# Mutating a minibinder against a DUF386 protein

The target was a DUF386 domain-containing protein from Negativicutes.

Target sequence: MIYGNIHQQETYEFLPAAIRRCLTFARTPEFAALATGSHPIEGKECFVNIASYTTKPEAECSWEAHKDYLDIHILSEGSEYIDIAFLENMKLGAYHKDSDYQEVTGKSQARVLLQPGDFLICFPEDGHKPGIAAETPAPLKKGIFKVRI

Starting minibinder: GEDIKEIQEKDMISILRKHFKSPEEADLDSIIDVLNNDPFGAFLRGAEYDPETDTVTAIYSNVPGGGLLTYPKDEFIALVKEALQ

Backbone model:
Amino acid sequence: MIYGNIHQQETYEFLPAAIRRCLTFARTPEFAALATGSHPIEGKECFVNIASYTTKPEAECSWEAHKDYLDIHILSEGSEYIDIAFLENMKLGAYHKDSDYQEVTGKSQARVLLQPGDFLICFPEDGHKPGIAAETPAPLKKGIFKVRI
Amino acid sequence: GEDIKEIQEKDMISILRKHFKSPEEADLDSIIDVLNNDPFGAFLRGAEYDPETDTVTAIYSNVPGGGLLTYPKDEFIALVKEALQ
């Protein structure tokens, strides 16, 4: 997992081109203006899901992981905590292949704050629990880029 | 705050309304096929039918508290058909 900010472009030049394209797009007004829903960037190889929701207490949030895609969570409005843990330290439930959704339970190892422009990259080994209220439940808007591995 | 189930169901229905113009077009197999092959949802990722329990489970990600939402098959079909009217 990699926690950073989209405006630190030189810091992240070492990342693969597919990820760097997502970070470059996230800096544009076009990204900020995307409607909720899924937006293809390169067919099924790369797309972004634009989500708006109200954050919740940690106990009401769920762990997840993905096998076929990495995630890039980029906040555009509001804030959230995302809890993270390495999957080797977690209990794995069912894997829903057609949805690329791994059920995960276990103890958090770390927590990151995402504010507008902050990103979290989650690889298949990275369990994550998004949507946690930083203070009280509050609305946010974010993009979740999916890059096929 | 907003009801998570309500947000999830709206997201699923928005996908189905793009593919089905009337309730008569939407049978279980077609609904599941659309939900598994159309990546247009903000949260929805797929759906599965379990014949042993006669249930449909819709699978969501990146929404607080909402990984899986399970319905009896007939209730799921009724929900979808009502929304397509």

All structures were models, and each mutation's effect on binding was computed, not measured.

## The binder's loops and adjoining residues

The starting design served as the template for a mutant combining A42F and G65N. Binder Ala42 had grazed target Gly37 and Asn49 to Ala51, while Gly65 had made a backbone-to-backbone hydrogen bond with target Glu60. The pair was predicted to be very harmful, leaving no reliable bound model. Both small loop residues may have occupied spaces too tight for larger ones.

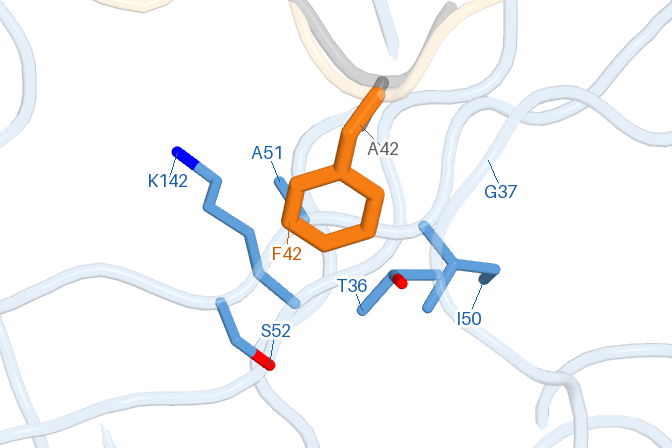
A42F overlaid on the template's pose near target Gly37, Ile50 and Ala51, with the old side chain gray, the new one orange and target residues blue. Dashes in these pictures mark polar contacts in a single prediction; only those that persist from model to model count as bonds in the text.

N36S and L68D altered binder Asn36, which brushed target Asp98, and Leu68, which rested against target Tyr101 and Glu103. A large predicted loss followed, and the binder could not be placed with confidence. Aspartate would bring negative charge near the target's glutamate, a plausible cause, though the serine may have contributed.

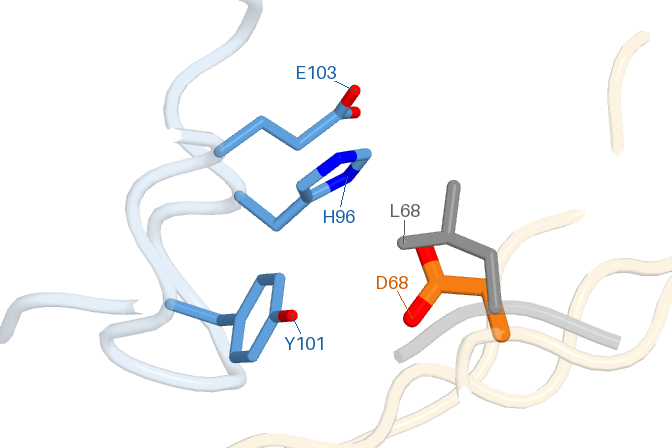
L68D overlaid on the template's pose, with target His96, Tyr101 and Glu103.

A42V was paired with G46N. Binder Ala42 lay lightly against the target around Gly37 and Ala51, and the backbone of Gly46, in the first strand, hydrogen-bonded to target Ser99. This mutant was predicted to be very harmful, and its position on the target was uncertain. Either the branched valine or a side chain replacing glycine could have prevented a close approach.

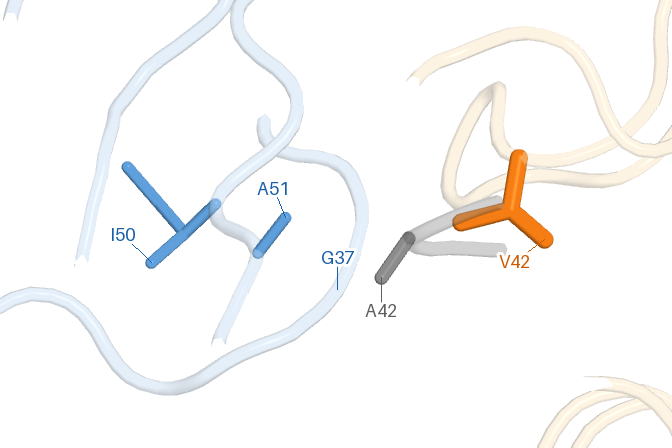
A42V overlaid on the template's pose, with target Gly37, Ile50 and Ala51.

P64D and L68H replaced binder Pro64, nestled against target Tyr53, Lys56 and Gly131, and Leu68, next to target Tyr101 and Glu103. The predicted loss was large. No dependable complex emerged, perhaps because two nonpolar contacts had become polar and the loop had lost proline's rigidity.

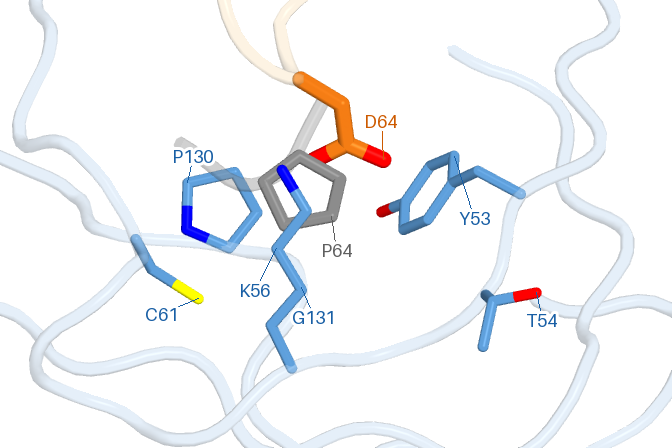
P64D with target Tyr53, Lys56 and Gly131.

P64I and G65I changed that same binder proline and the adjacent glycine, whose backbone bonded to target Glu60. They too were predicted to be very harmful, with no credible binding mode. Proline and glycine favor backbone angles that suit tight turns, so nonpolar character alone probably could not replace them.

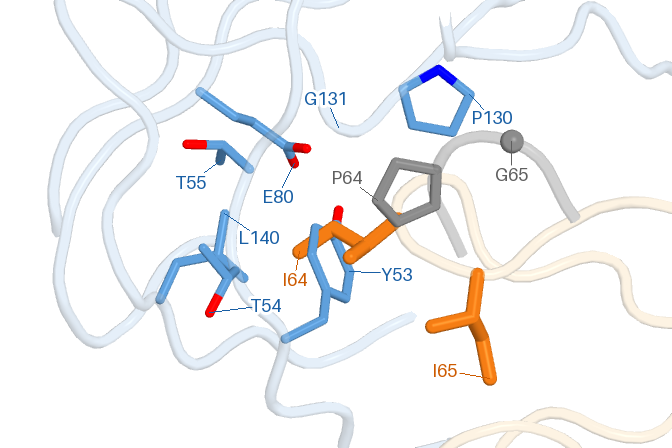
P64I and G65I overlaid on the template's pose, with target Tyr53, Thr54, Pro130 and Gly131.

## The surfaces facing target Tyr53 and Ser99

G1S came with F43V. Binder Gly1 had only skimmed target Lys56, whereas the loop residue Phe43 had leaned on target Ala51 and Tyr53. The result was a large predicted gain, and this mutant became the template. Ser1 lightly touched target Lys56 and Glu60. Val43 kept only a faint contact with target Ala51, but binder Ile7 and Val63 now settled against target Tyr53. Removing the phenyl ring may have let them reach the tyrosine, although neither mutation was tested alone.

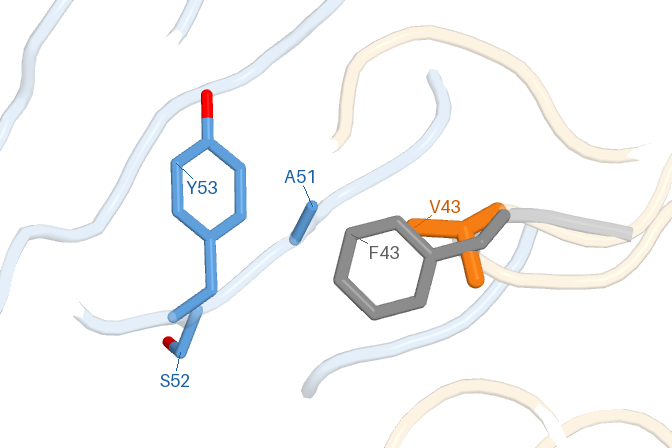
F43V with target Ala51, Ser52 and Tyr53.

R45I and S61Q replaced binder Arg45, a strand residue lying against target Ser99, and Ser61, a loop residue grazing target Glu64, His66 and Tyr101. Together they were predicted to be very harmful. Ile45 contacted target Ser99 and Tyr101 and bonded to Ser99 through its backbone, Gln61 hydrogen-bonded to target Lys146, and binder Asn62 reached target Pro130. However, binder Gly46 lost its bond to target Ser99, and Val63 left target Tyr53. The new contacts may have come at the price of shifting the binder.

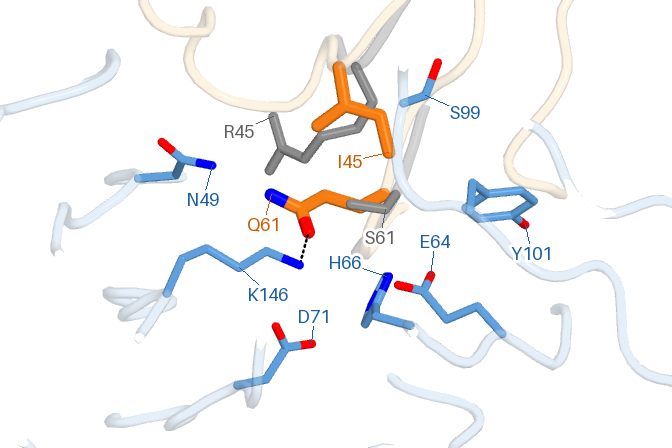
S61Q and R45I with target Glu64, His66, Ser99, Tyr101 and Lys146.

N37F and D38N changed two binder loop residues that had no persistent contact with the target. A large loss was predicted, without a trustworthy complex. The template's contacts did not explain it, though the loop's shape or charge may have mattered.

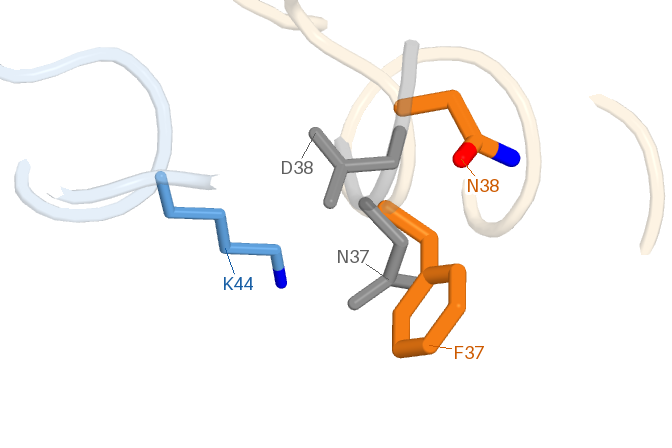
D38N and N37F overlaid on the template's pose, with target Lys44.

N36Q lengthened binder Asn36, a second-helix residue resting on target Asp98, while S61A removed the hydroxyl from Ser61, near target Glu64, His66 and Tyr101. The pair was predicted to be harmful, though less so than the preceding mutant. Gln36 only brushed target Asp98. Ala61 gained contact with target Tyr101, but binder Leu68 lost its own, and Gly46 again gave up its bond to target Ser99. These small changes apparently disturbed neighboring contacts.

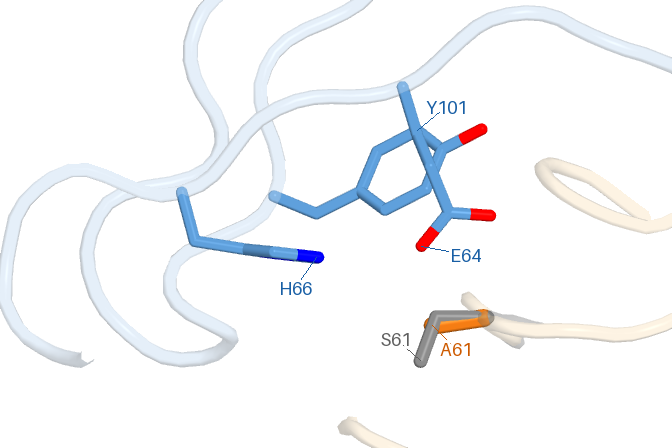
S61A with target Glu64, His66 and Tyr101.

V63Y and G65I enlarged binder Val63, which sat against target Tyr53, and Gly65, the backbone partner of target Glu60. The prediction was a large loss, with no well-defined placement. The loop may have been overcrowded, but G65I had already appeared in a predicted loss, so the tyrosine's share was unclear.

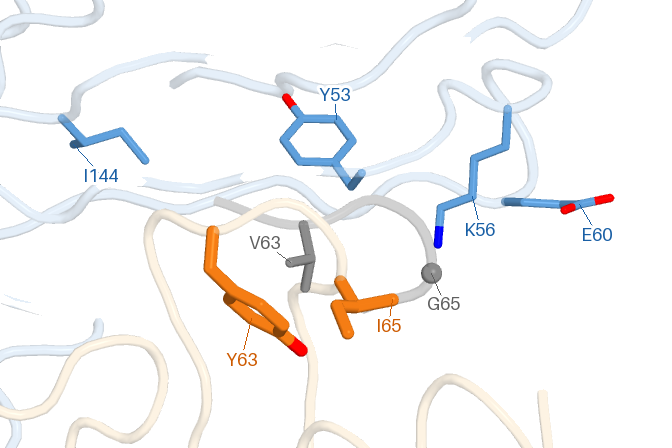
V63Y and G65I with target Tyr53, Lys56, Glu60 and Ile144.

## The binder segment from Phe40 to Glu48 and other contact sites

A42Y and R45K replaced binder Ala42, now snug against target Gly37, and Arg45, beside target Ser99. This combination was predicted to be very harmful. Tyr42 spread across target Thr36, Gly37 and Ala51. Lys45 stayed against target Ser99 and added a backbone hydrogen bond to it, and binder Leu68 reached target His96. Yet the salt bridge that binder Asp3 made with target Lys56 in the template disappeared. As with the other enlargements of Ala42, extra bulk may have displaced the binder.

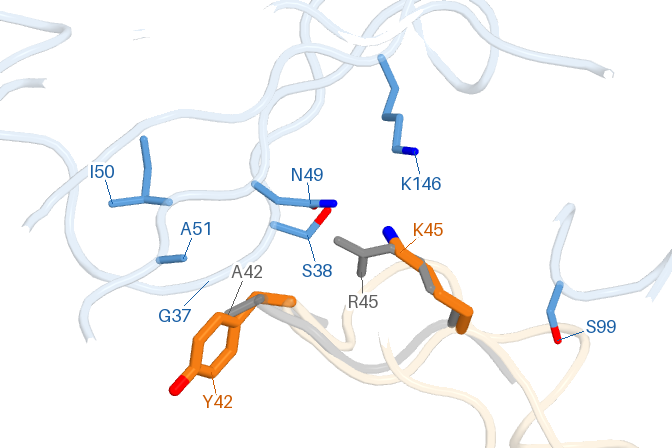
A42Y and R45K with target Gly37, Ala51 and Ser99.

F40K and G66Y altered binder Phe40, which in this template lay against target Phe47, and Gly66, which skimmed target Ser62. The predicted loss was large, and no convincing complex formed. Lysine gave up an aromatic contact, but placing tyrosine in a glycine-rich turn could have been enough by itself.

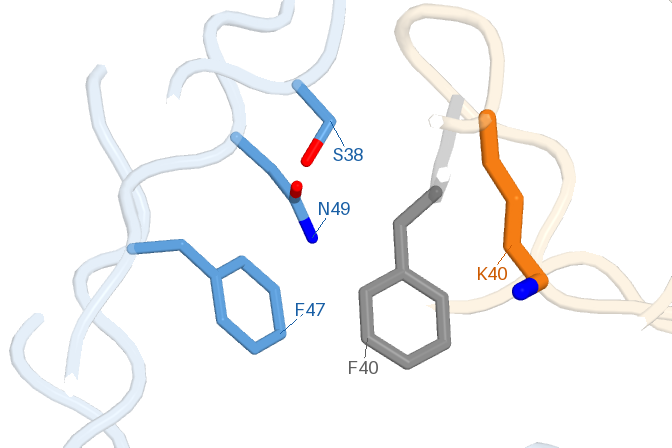
F40K with target Ser38, Phe47 and Asn49.

S14D was combined with F40R. Binder Ser14, in the first helix, had no lasting target contact, and Phe40 met target Phe47. The mutant was predicted to be helpful and became the template. Asp14 remained away from the target, while Arg40 hydrogen-bonded to the backbone of target Asp98. Arginine's long reach and hydrogen-bond donors suited this role, making it the likelier contributor, although it was not isolated. The aromatic ring was evidently dispensable, which cast more suspicion on G66Y in the previous mutant.

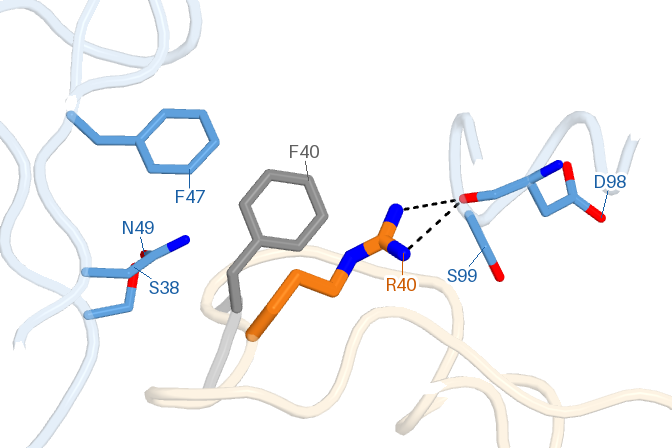
F40R with target Phe47, Asp98 and Ser99.

E48G removed the binder strand side chain that touched and hydrogen-bonded to target His96. Its companion, N62E, replaced a loop residue that contacted target Ile144 and bonded through its backbone to target Glu64. A large predicted loss resulted. Gly48 had no steady contact. Glu62 hydrogen-bonded to target His66 and His73 and, through its backbone, to Tyr53 and Glu64, but its charge lay close to acidic Glu64 and Asp71. Binder Gly46 lost its bond to target Ser99, and the template's salt bridge between binder Asp38 and target Lys44 broke. Repulsion and the missing histidine contact probably outweighed the added bonds.

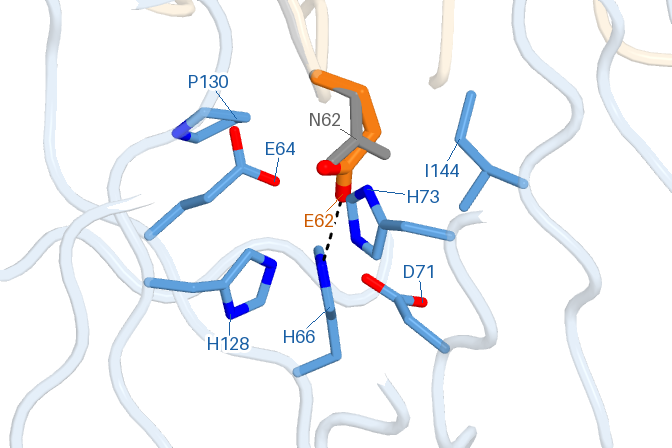
N62E with target Glu64, His66, Asp71, His73 and Ile144.

## The contacts around target Lys56 and Glu60

D3Q neutralized binder Asp3, the first-helix residue paired with target Lys56, and V63L lengthened Val63, next to target Tyr53. The two were predicted to be very harmful. Leu63 still met the tyrosine, but Gln3 made no lasting contact, and binder Asp38 parted from target Lys44. Weaker charge pairing was a likely cause, although leucine may also have shifted the fit.

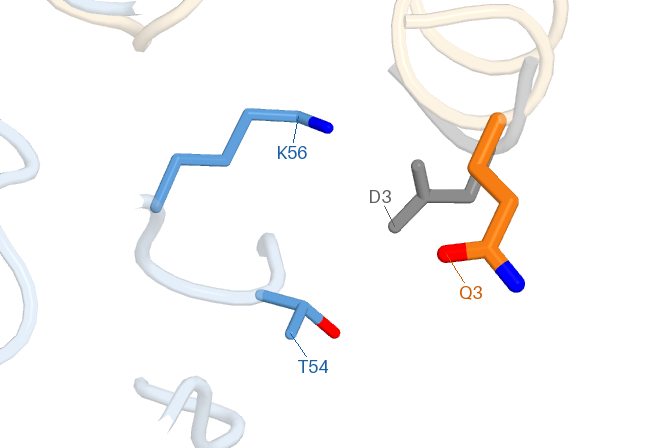
D3Q with target Thr54 and Lys56.

G41L and P64W added bulk at binder Gly41, which brushed target Gly37, Ser38 and Asn49, and at Pro64, seated against target Tyr53, Lys56 and Gly131. The predicted loss was again large, with the binder's placement unresolved. Either side chain might have overfilled its site or distorted its loop.

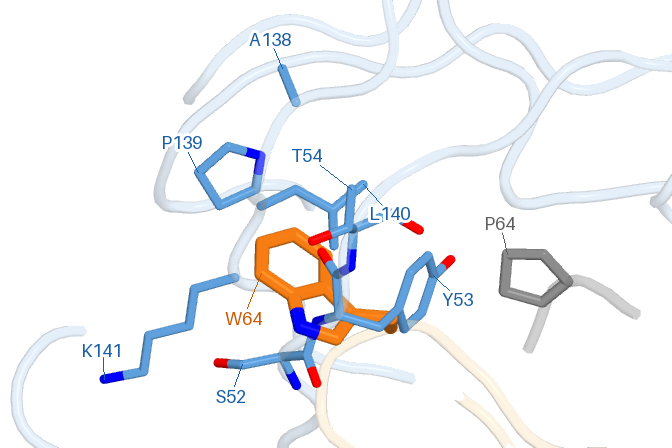
P64W overlaid on the template's pose, with target Ser52, Tyr53 and Thr54.

N36G and P64V removed binder Asn36's side chain from beside target Asp98 and substituted valine for the proline at target Tyr53. They were predicted to be very harmful and gave no reliable complex. Glycine could have loosened the helix, and valine, though close to proline in size, lacked the ring that restrains the backbone.

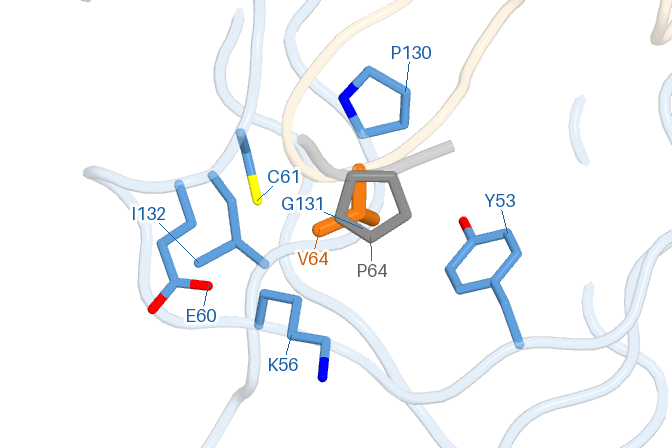
P64V overlaid on the template's pose, with target Tyr53, Lys56, Pro130 and Gly131.

G65K and G66Q gave long side chains to the binder glycines whose backbones, in this template, bonded to target Glu60 and Ser62, respectively. A large loss was predicted, and the bound arrangement was uncertain. These bonds probably depended on a conformation most accessible to glycine.

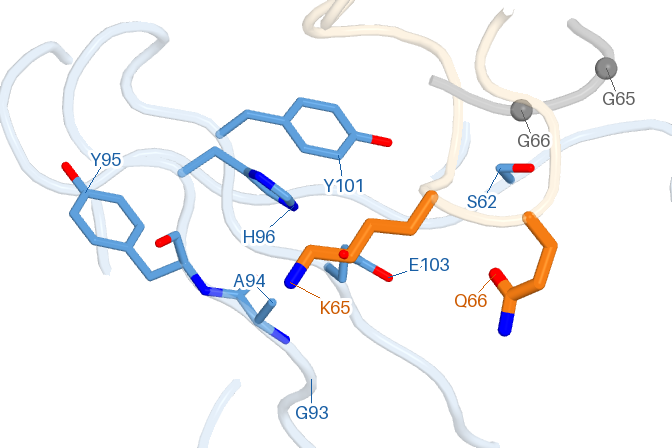
G65K and G66Q overlaid on the template's pose, with target Ser62, His96, Tyr101 and Glu103.

G65N and G66Y changed the same binder partners of target Glu60 and Ser62. This mutant was also predicted to be very harmful, without a credible bound model. Asparagine can often replace glycine in turns, but it apparently could not preserve this one when accompanied by tyrosine.

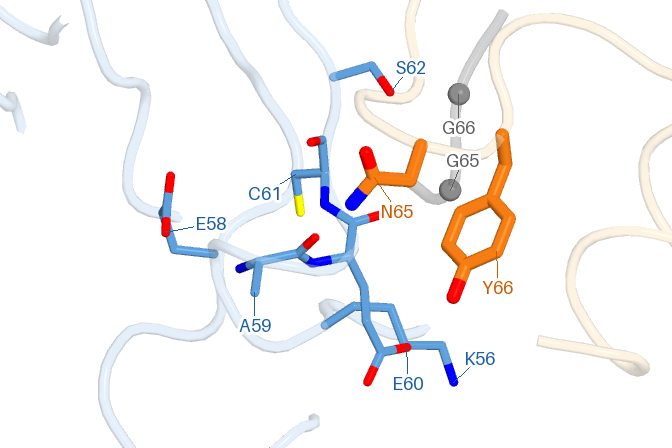
G65N and G66Y overlaid on the template's pose, with target Lys56, Glu60, Cys61 and Ser62.

## The interface as a whole

The best design carried G1S, F43V, S14D and F40R. It showed a large predicted gain over the start, with a confidently modelled interface.

Final sequence: SEDIKEIQEKDMIDILRKHFKSPEEADLDSIIDVLNNDPRGAVLRGAEYDPETDTVTAIYSNVPGGGLLTYPKDEFIALVKEALQ

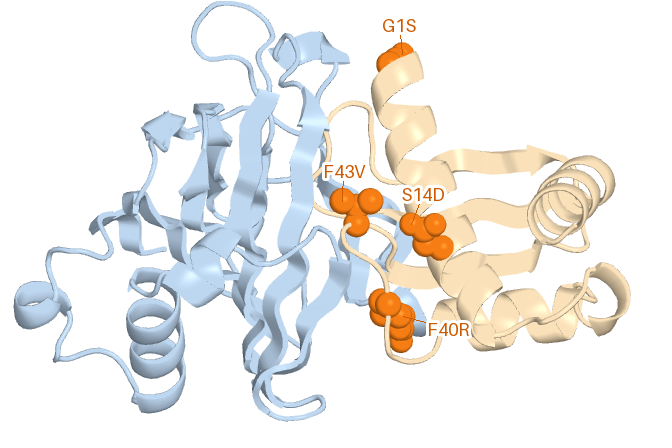
The final complex, with the target pale blue, the binder pale orange and side chains that differ from the start as orange spheres.

Because mutations came in pairs, individual preferences remained inferences. The predictions favored compact nonpolar residues around target Tyr53, namely binder Ile7, Val63 and Pro64, with valine rather than phenylalanine at nearby position 43. They favored glycines at binder positions 65 and 66 for backbone bonds to target Glu60 and Ser62, and small residues at 41 and 42 near target Gly37.

Along target His96 to Glu103, the favored binder offered Glu48 for hydrogen bonding to the histidine, Gly46 for a backbone bond to the serine, and nonpolar Ile59 and Leu68 against the tyrosine, with Asn36, Arg40 and Arg45 alongside. Acidic binder Asp3 and Asp38 complemented target Lys56 and Lys44, while neutral, polar Ser61 and Asn62 suited target Glu64.

The predictions argued against replacing the binder's Pro64 or its interface glycines, enlarging Ala42, removing the charges paired with the target's lysines, and placing acids at binder positions 62 or 68, beside the target's own carboxylates.